Substitutions in a nanobody against dephospho-CoA kinase

The target was dephospho-CoA kinase from a Tissierellia bacterium: MIFKVGITGDIASGKSTVTSYLRKKGFTVIDADAISRSMTKDGSSVLREIEASFPGVVHDRKLDRKKLGRMVFSDPQKRKQLNAILHPLIRKEIRRQLDESGQIVFLDAPLLYEGGYEKEMDVVIYLALSKELQLERLMLRDGLSRQEALERMHSFDVPREEKMRKSYVIDNSGSFEDLLEKVDIFLDAFGLEKLR

The starting nanobody was: QVQLQESGGGLVQAGGSLRLSCAASGSVLGILTMGWYRQAPGKEREFVATIDRIGNTNYADSVKGRFTISRDNAKNTVYLQMNSLKPEDTAVYYCAVSKERGAVNPEDMDYWGQGTQVTVSS

Structure prediction before any mutation:
């Protein structure tokens, strides 16, 4: 039996710090965005279905990722439609990689709940960051106005409260070292160090 | 998919102590909350205590200071140490677990044990 851990969180919550740390400790971390990109690489058979649903995004058997991204970013129904095409393929590939893995695997998925992937997980880590710190990081690092940052923070289809209620929460309002300590506490509380 | 086995109930005189245990088996790795609930004859099932994986606890006001919940993550076992028992503590005590963080209400619990009787005589 393979123990499956989802990783998601607030915007700018430090998810990459956690996944890098886990990889350095020897854990397998599957990158859902990388899997999604691999399913839609040049010449992939799924591109026919994507073009049928989103005309003009596939050219010469290559996906125009910027154009597709713009089409789905502003349209929740189109985002749902694209997810319906890709989720079965992503799930199949995740299961394939699980068959090749050891006793534990992490799935890094920014839209873990929105895509319904939490149902495949034994437990989900939700990286929480205060609204003030999310705003600060979005404004300082991404150059967004306060209004733009607030809009980005509220762009998720699944409510934050629901995600946190269904997840093991790691708060990242402290230092880099505090975050890594909290990851170690999680690994110990679930007995996961011995599974890597 | 989770099975819960309670033990430790029985008859005790007022002022006495009992320790309840509940071992969880099956798909236990996703459990975030473990807890104890009780139901006296003719009354609704009520919250007694909960604990998460890192030791954070909640207690009903009626038992605070007298009861202590603890857990052993390696054994997937939760305990309820009941001290200074009163006749009012007489009930069937149920172990329950949830995949939700901070679960307290009986409706939030996903799996239940069969219960163990605690009887406190005066």
């Amino acid at each position: 039996m393979i123990f499956k851990v989802g990783i998601t969180g607030d915007i700018a919550s430090g998810k990459s710090t956690v996944t890098s740390y886990l990889r350095k400790k020897g854990f397998t971390v599957i990158d859902a965005d990388a899997i999604s990109r691999s399913m839609t690489k040049d010449g992939s058979s799924v591109l026919r279905e994507i073009e049928a649903s989103f005309p003009g995004v596939v050219h010469d058997r290559k996906l125009d990722r910027k154009k597709l991204g713009r089409m789905v970013f502003s349209d929740p129904q189109k985002r749902k439609q694209l997810n319906a095409i890709l989720h079965p393929l992503i799930r199949k590939e995740i299961r394939r990689q699980l068959d090749e893995s050891g006793q534990i695997v992490f799935l890094d998925a920014p839209l873990l709940y929105e895509g319904g992937y939490e149902k495949e997980m034994d437990v989900v880590i939700y990286l929480a960051l205060s609204k003030e710190l999310q705003l600060e990081r979005l404004m300082l690092r991404d150059g967004l106005s306060r209004q733009e940052a607030l809009e980005r923070m509220h762009s998720f289809d699944v409510p934050r409260e629901e995600k946190m209620r269904k997840s093991y929460v790691i708060d990242n309002s402290g230092s880099f070292e505090d975050l890594l300590e909290k990851v170690d506490i999680f690994l110990d509380a679930f007995g996961l160090e011995k599974l890597r | 998919q989770v099975q819960l086995q309670e033990s430790g109930g029985g008859l005790v005189q007022a002022g006495g102590s009992l320790r309840l245990s509940c071992a969880a088996s099956g798909s236990v790795l996703g459990i975030l909350t473990m807890g104890w609930y009780r139901q006296a004859p003719g009354k609704e099932r009520e919250f007694v205590a909960t604990i998460d994986r890192i030791g954070n606890t909640n207690y009903a006001d009626s038992v605070k200071g007298r009861f202590t919940i603890s857990r052993d993550n390696a054994k997937n076992t939760v305990y309820l140490q009941m001290n200074s028992l009163k006749p009012e503590d007489t009930a069937v005590y149920y172990c329950a677990v949830s995949k939700e963080r901070g679960a307290v209400n009986p409706e939030d619990m996903d799996y239940w044990g069969q219960g163990t009787q605690v009887t406190v005589s005066s």

The modelled site comprised the target's Met164 to Val169 segment, which runs from a helix into a strand, a helical patch around Ala189 and Phe190, and nearby Phe3 and Asp122. The nanobody's CDR1 and CDR2 loops lay mainly against nonpolar and aromatic residues, CDR3 met the region around Arg165, and framework Asn73 hydrogen-bonded to the backbone of target Ala189. Numbering is sequential along each chain and follows no antibody scheme.

All structures, and all effects on binding, were computed rather than measured. Each variant was made from and compared with the template, the best design up to that point, which was replaced only when predicted binding improved.

R101E altered a CDR3 arginine that hydrogen-bonded to the backbone of target Met164, paired backbone to backbone with Arg165 and rested against Val169. Predicted binding was greatly reduced. The variant could not be placed reliably on the target, perhaps because the shorter, oppositely charged glutamate cannot donate a side-chain hydrogen bond.

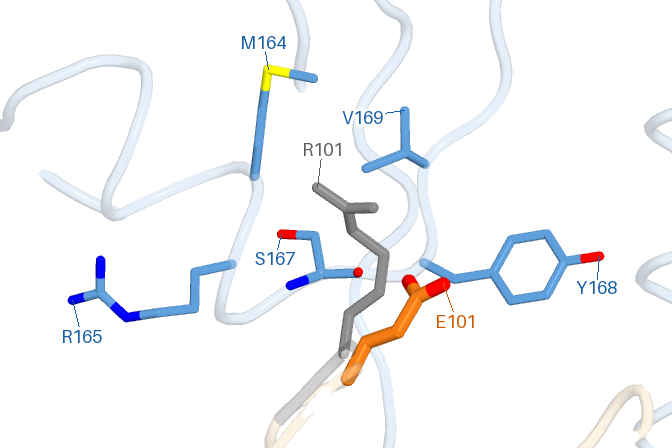
R101E is shown with target Met164, Arg165, Ser167, Tyr168 and Val169, with the old side chain gray, the new one orange and target residues blue. Dashes in these pictures mark polar contacts in a single prediction; the text follows the consensus of the predictions, so the two can differ.

E107S replaced a CDR3 glutamate that had no persistent contact with the target. Predicted binding was essentially unchanged. Serine made no lasting contact either, consistent with a position outside the interface.

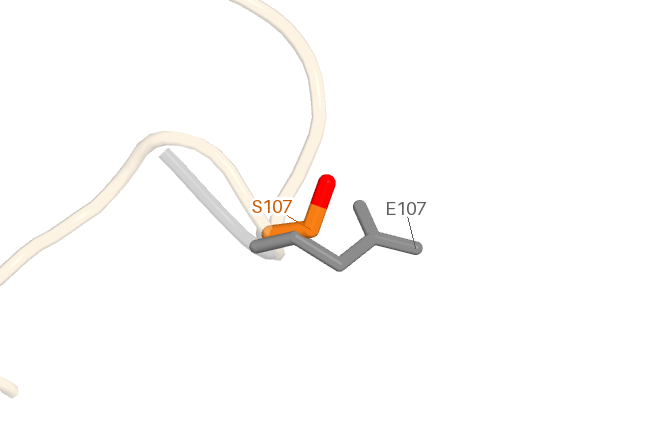
E107S is shown with no target residue near enough to draw.

R101Q put a neutral amide in place of the arginine that engaged target Met164, Arg165 and Val169. The modelled interaction got weaker. Glutamine kept only the backbone pairing with Arg165, while nanobody Leu32 lost its packing against Phe190 and Arg53 its packing against Ala189. The arginine may therefore help to seat the other loops.

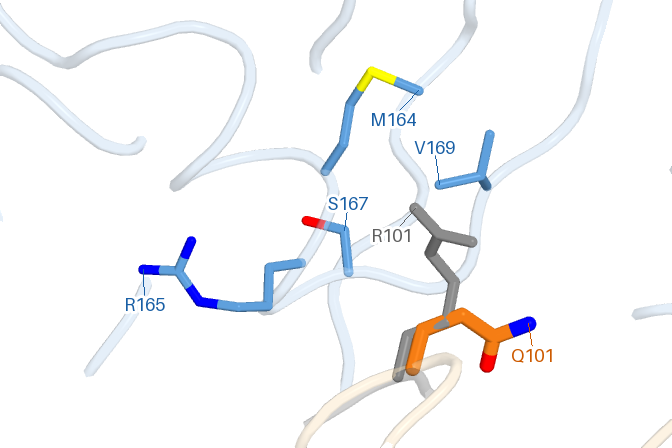
R101Q is shown beside target Met164, Arg165, Ser167 and Val169.

G30S added a small side chain to a CDR1 glycine that only grazed target Asp122. It was computed to be strongly unfavorable, and no dependable binding orientation emerged. So light a contact does not explain the result, although the loop may need a backbone conformation that glycine adopts most easily.

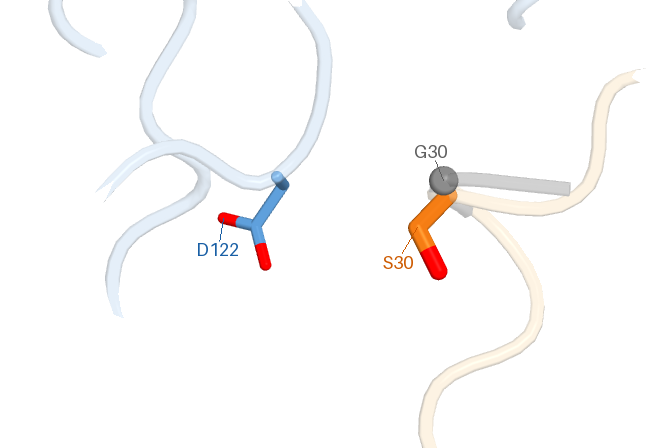
G30S is shown beside target Asp122.

I31Y introduced an aromatic ring at a CDR1 isoleucine in marginal contact with target Phe190. Predicted binding improved, and this variant became the template. The tyrosine had no stable target contact, but neighboring Leu32 gained packing against target Tyr168. The benefit was probably indirect, through the way the loop sat.

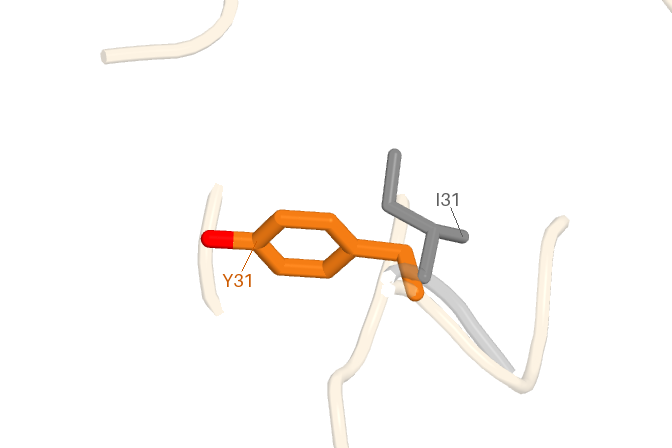
I31Y is shown with no target residue within drawing range.

R101N placed a short amide at the arginine contacting target Met164, Arg165 and Val169. The modelled interaction became much weaker. Asparagine, like glutamine, preserved the backbone pairing with Arg165 but lost Met164 and Val169, suggesting that those contacts require arginine's reach and guanidinium group.

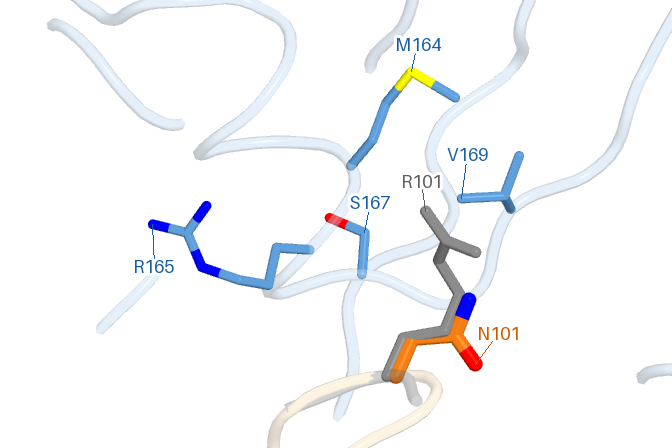
R101N is shown with target Met164, Arg165, Ser167 and Val169.

L32W enlarged the CDR1 leucine that nestled against target Ser167, Tyr168 and Phe190. The substitution was expected to hurt binding severely. No convincing complex was obtained, probably because the indole ring was too large for the space that leucine filled.

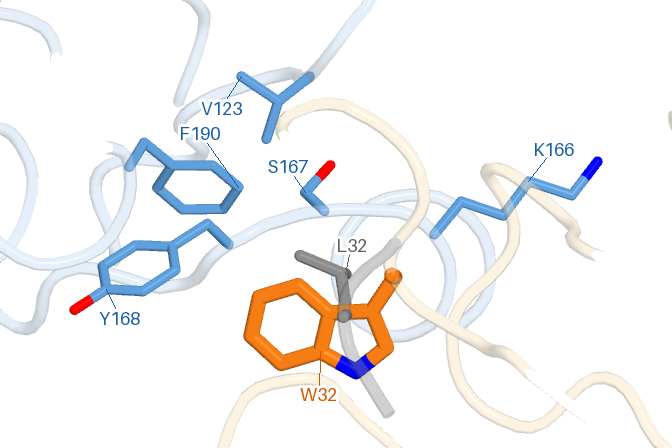
L32W is shown among target Val123, Lys166, Ser167, Tyr168 and Phe190.

R53I exchanged a CDR2 arginine, which lay against target Ala189 and Phe190, for a branched hydrophobic residue. Predicted binding fell sharply. Isoleucine touched Tyr168 and Phe190, and nanobody Leu29 also reached Phe190, but Leu32 lost contact with both rings. The new packing apparently came at the cost of a better arrangement around Leu32.

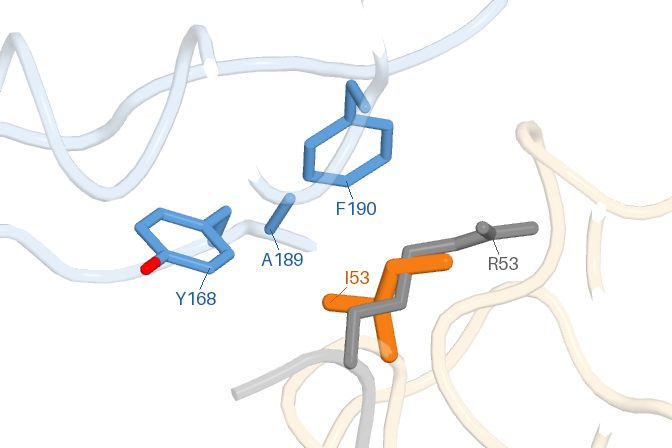
R53I is shown with target Tyr168, Ala189 and Phe190.

E100L removed the charge of a CDR3 glutamate that lay alongside target Arg165 and formed a salt bridge with it. This was computed to be favorable, and it joined I31Y in the template. Leucine packed against both Arg165 and Lys166, while nanobody Asp108 took up a salt bridge with Arg165. Arginine and lysine have long hydrocarbon stems, so the variant probably gained nonpolar contact while Arg165 kept an acidic partner.

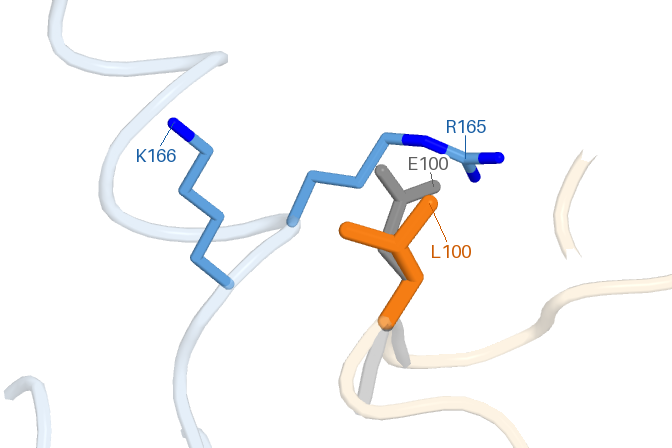
E100L is shown beside target Arg165 and Lys166.

L29G removed the CDR1 side chain that rested on target Phe3. Predicted binding stayed about the same, and the template kept leucine. Glycine only brushed Phe3 and Phe190. Nanobody Lys99 also lost a hydrogen bond that it made in the template to the Asp122 backbone, and Leu100 lost contact with Lys166. These losses do not explain the neutral result, but leucine's packing at position 29 seemed dispensable.

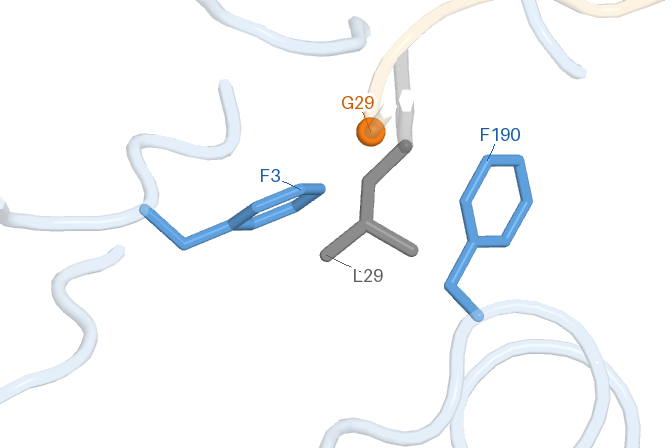
L29G is shown with target Phe3 and Phe190.

G102W put a large ring on a CDR3 glycine that lightly touched target Arg165. The modelled interaction weakened. The tryptophan's backbone formed a hydrogen bond to Arg165, so the contacts give no clear cause; the loop may have tolerated the bulk or lost flexibility poorly.

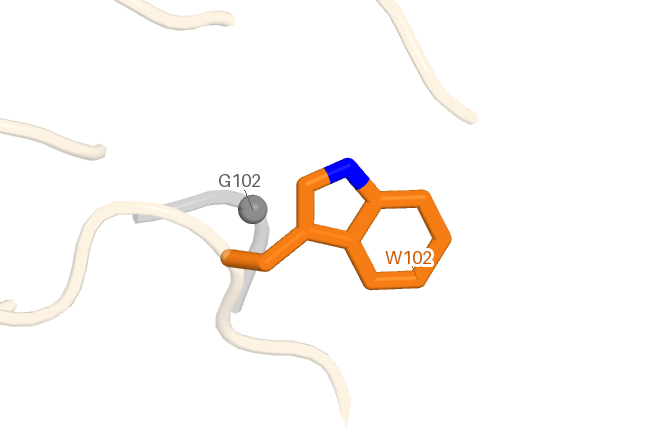
G102W is shown with no target residue close enough to include.

R101Q was next made in the I31Y/E100L template, where the arginine still contacted target Met164, Arg165 and Val169. Predicted binding was greatly reduced. Again only the backbone pairing with Arg165 survived at this position, suggesting that the accepted substitutions had not eased the dependence on arginine.

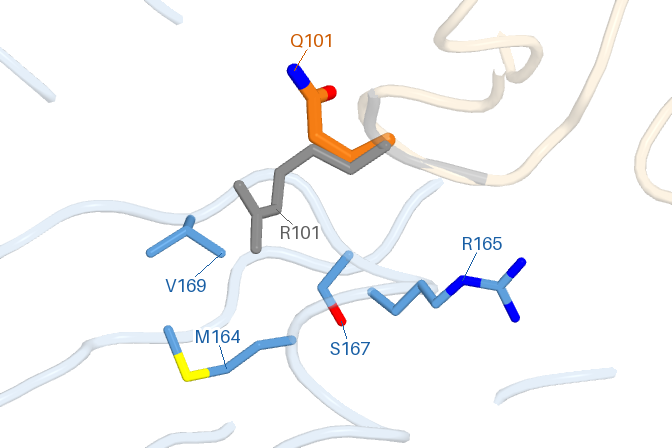
R101Q is shown near target Met164, Arg165, Ser167 and Val169.

L100R introduced a positive charge at the leucine lying against target Arg165 and Lys166. It was computed to be highly unfavorable, and the variant had no well-defined bound position. Repulsion from these basic residues is a likely cause, since both glutamate and leucine had been accommodated beside them.

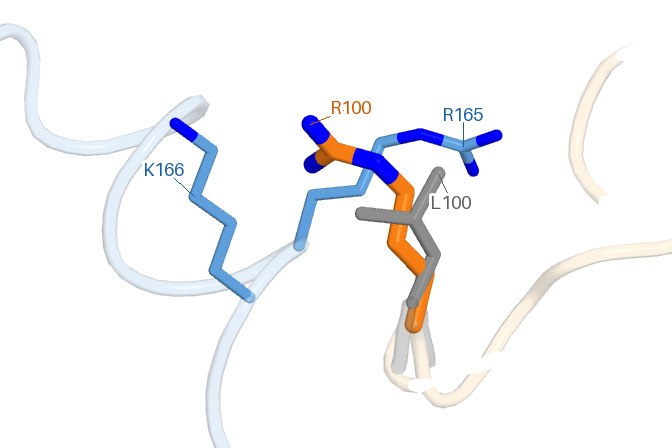
L100R is shown laid onto the earlier design's pose, with target Arg165 and Lys166.

I54S substituted a small polar residue for the CDR2 isoleucine that leaned on target Tyr168. The modelled interaction got far weaker. Serine scarcely reached Tyr168, nanobody Leu32 also lost that ring, and Asn73 and Lys99 lost their hydrogen bonds to the backbones of Ala189 and Asp122. Nanobody Arg53 gained a bond to the Ala189 backbone, evidently too little to compensate. Nonpolar bulk at position 54 appeared to steady the wider interface.

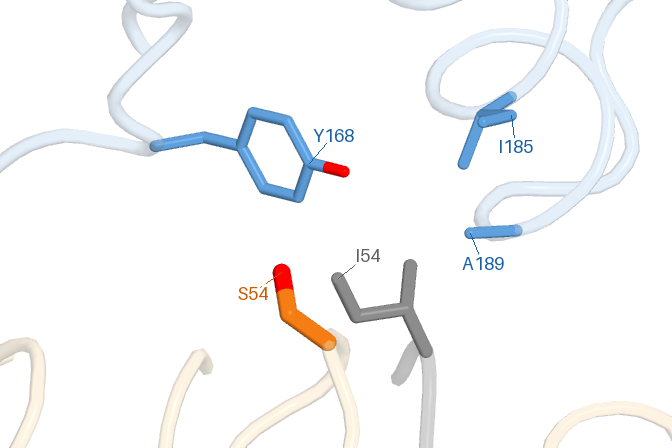
I54S is shown with target Tyr168, Ile185 and Ala189.

L32Y placed a phenol ring at the leucine contacting target Ser167, Tyr168 and Phe190. Predicted binding dropped steeply. As with tryptophan, no reliable complex emerged, supporting the inference that this space suits a compact aliphatic residue better than a large aromatic one.

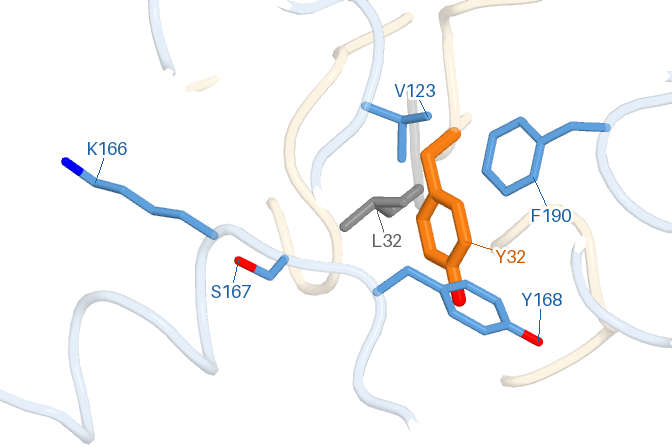
L32Y is shown among target Val123, Lys166, Ser167, Tyr168 and Phe190.

L29R put a long, charged side chain in place of the leucine on target Phe3. The modelled interaction got stronger, and the substitution entered the template. Arginine kept the Phe3 contact and hydrogen-bonded to the backbones of target Phe190 and Gly191. Nanobody Arg53 also gained a hydrogen bond to the Ala189 backbone, and the Arg101 backbone gained one to Arg165. Carbonyls at the end of a helix are good acceptors for arginine, and the added bonds probably outweighed repulsion from nearby target Lys194.

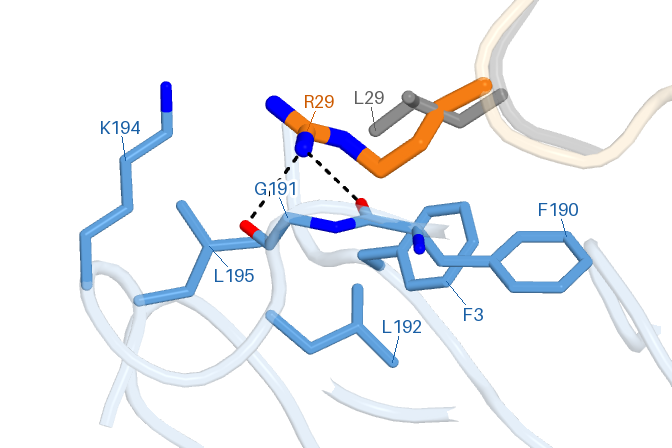
L29R is shown with target Phe3, Phe190, Gly191, Leu192, Lys194 and Leu195.

I54L swapped the isoleucine against target Tyr168 for its isomer. Predicted binding was about unchanged, so isoleucine stayed. Leucine maintained the Tyr168 contact. Together with the serine result, this suggested that nonpolar size mattered more here than the branching pattern.

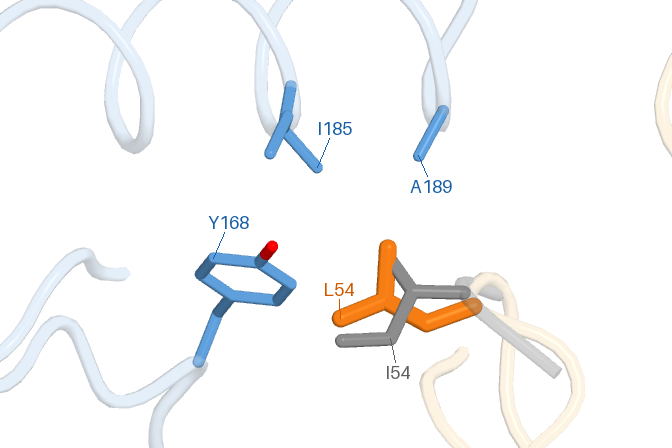
I54L is shown beside target Tyr168, Ile185 and Ala189.

The best design overall was L29R/I31Y/E100L, with a confidently modelled interface and predicted binding much improved over the start: QVQLQESGGGLVQAGGSLRLSCAASGSVRGYLTMGWYRQAPGKEREFVATIDRIGNTNYADSVKGRFTISRDNAKNTVYLQMNSLKPEDTAVYYCAVSKLRGAVNPEDMDYWGQGTQVTVSS

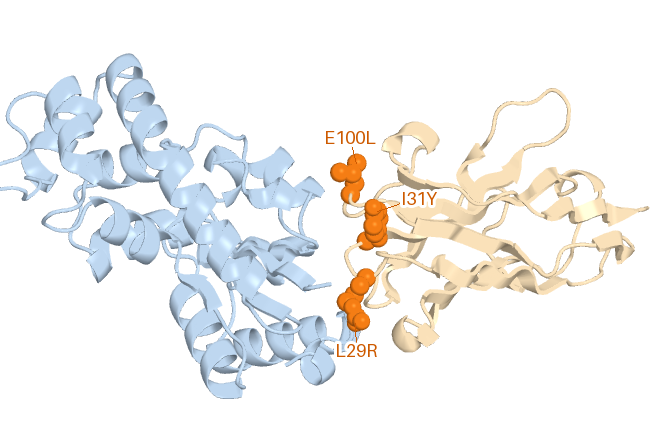
The whole final complex is shown with the target pale blue, the nanobody pale orange and the side chains that differ from the start as orange spheres.

Taken together, the predictions favored a binder with medium-sized aliphatic residues on the target's aromatic patch: Leu32 against Tyr168 and Phe190, and isoleucine or leucine at position 54 against Tyr168. Around these, they favored arginines that both packed against the target and hydrogen-bonded to its backbone, namely Arg101 at Met164, Arg165 and Val169, Arg53 at Ala189 and Phe190, and Arg29 at Phe3, Phe190 and Gly191. Target Arg165 and Lys166 were best met by leucine at binder position 100, with Asp108 supplying the countercharge, while binder Asn73 and Lys99 added hydrogen bonds to the target backbone. Tyrosine at 31 and glycine at 30 and 102 were preferred despite little direct contact, possibly for loop shape. The predictions argued against large aromatics at 32, a small polar residue at 54, isoleucine at 53, positive charge at 100 and shorter replacements for Arg101.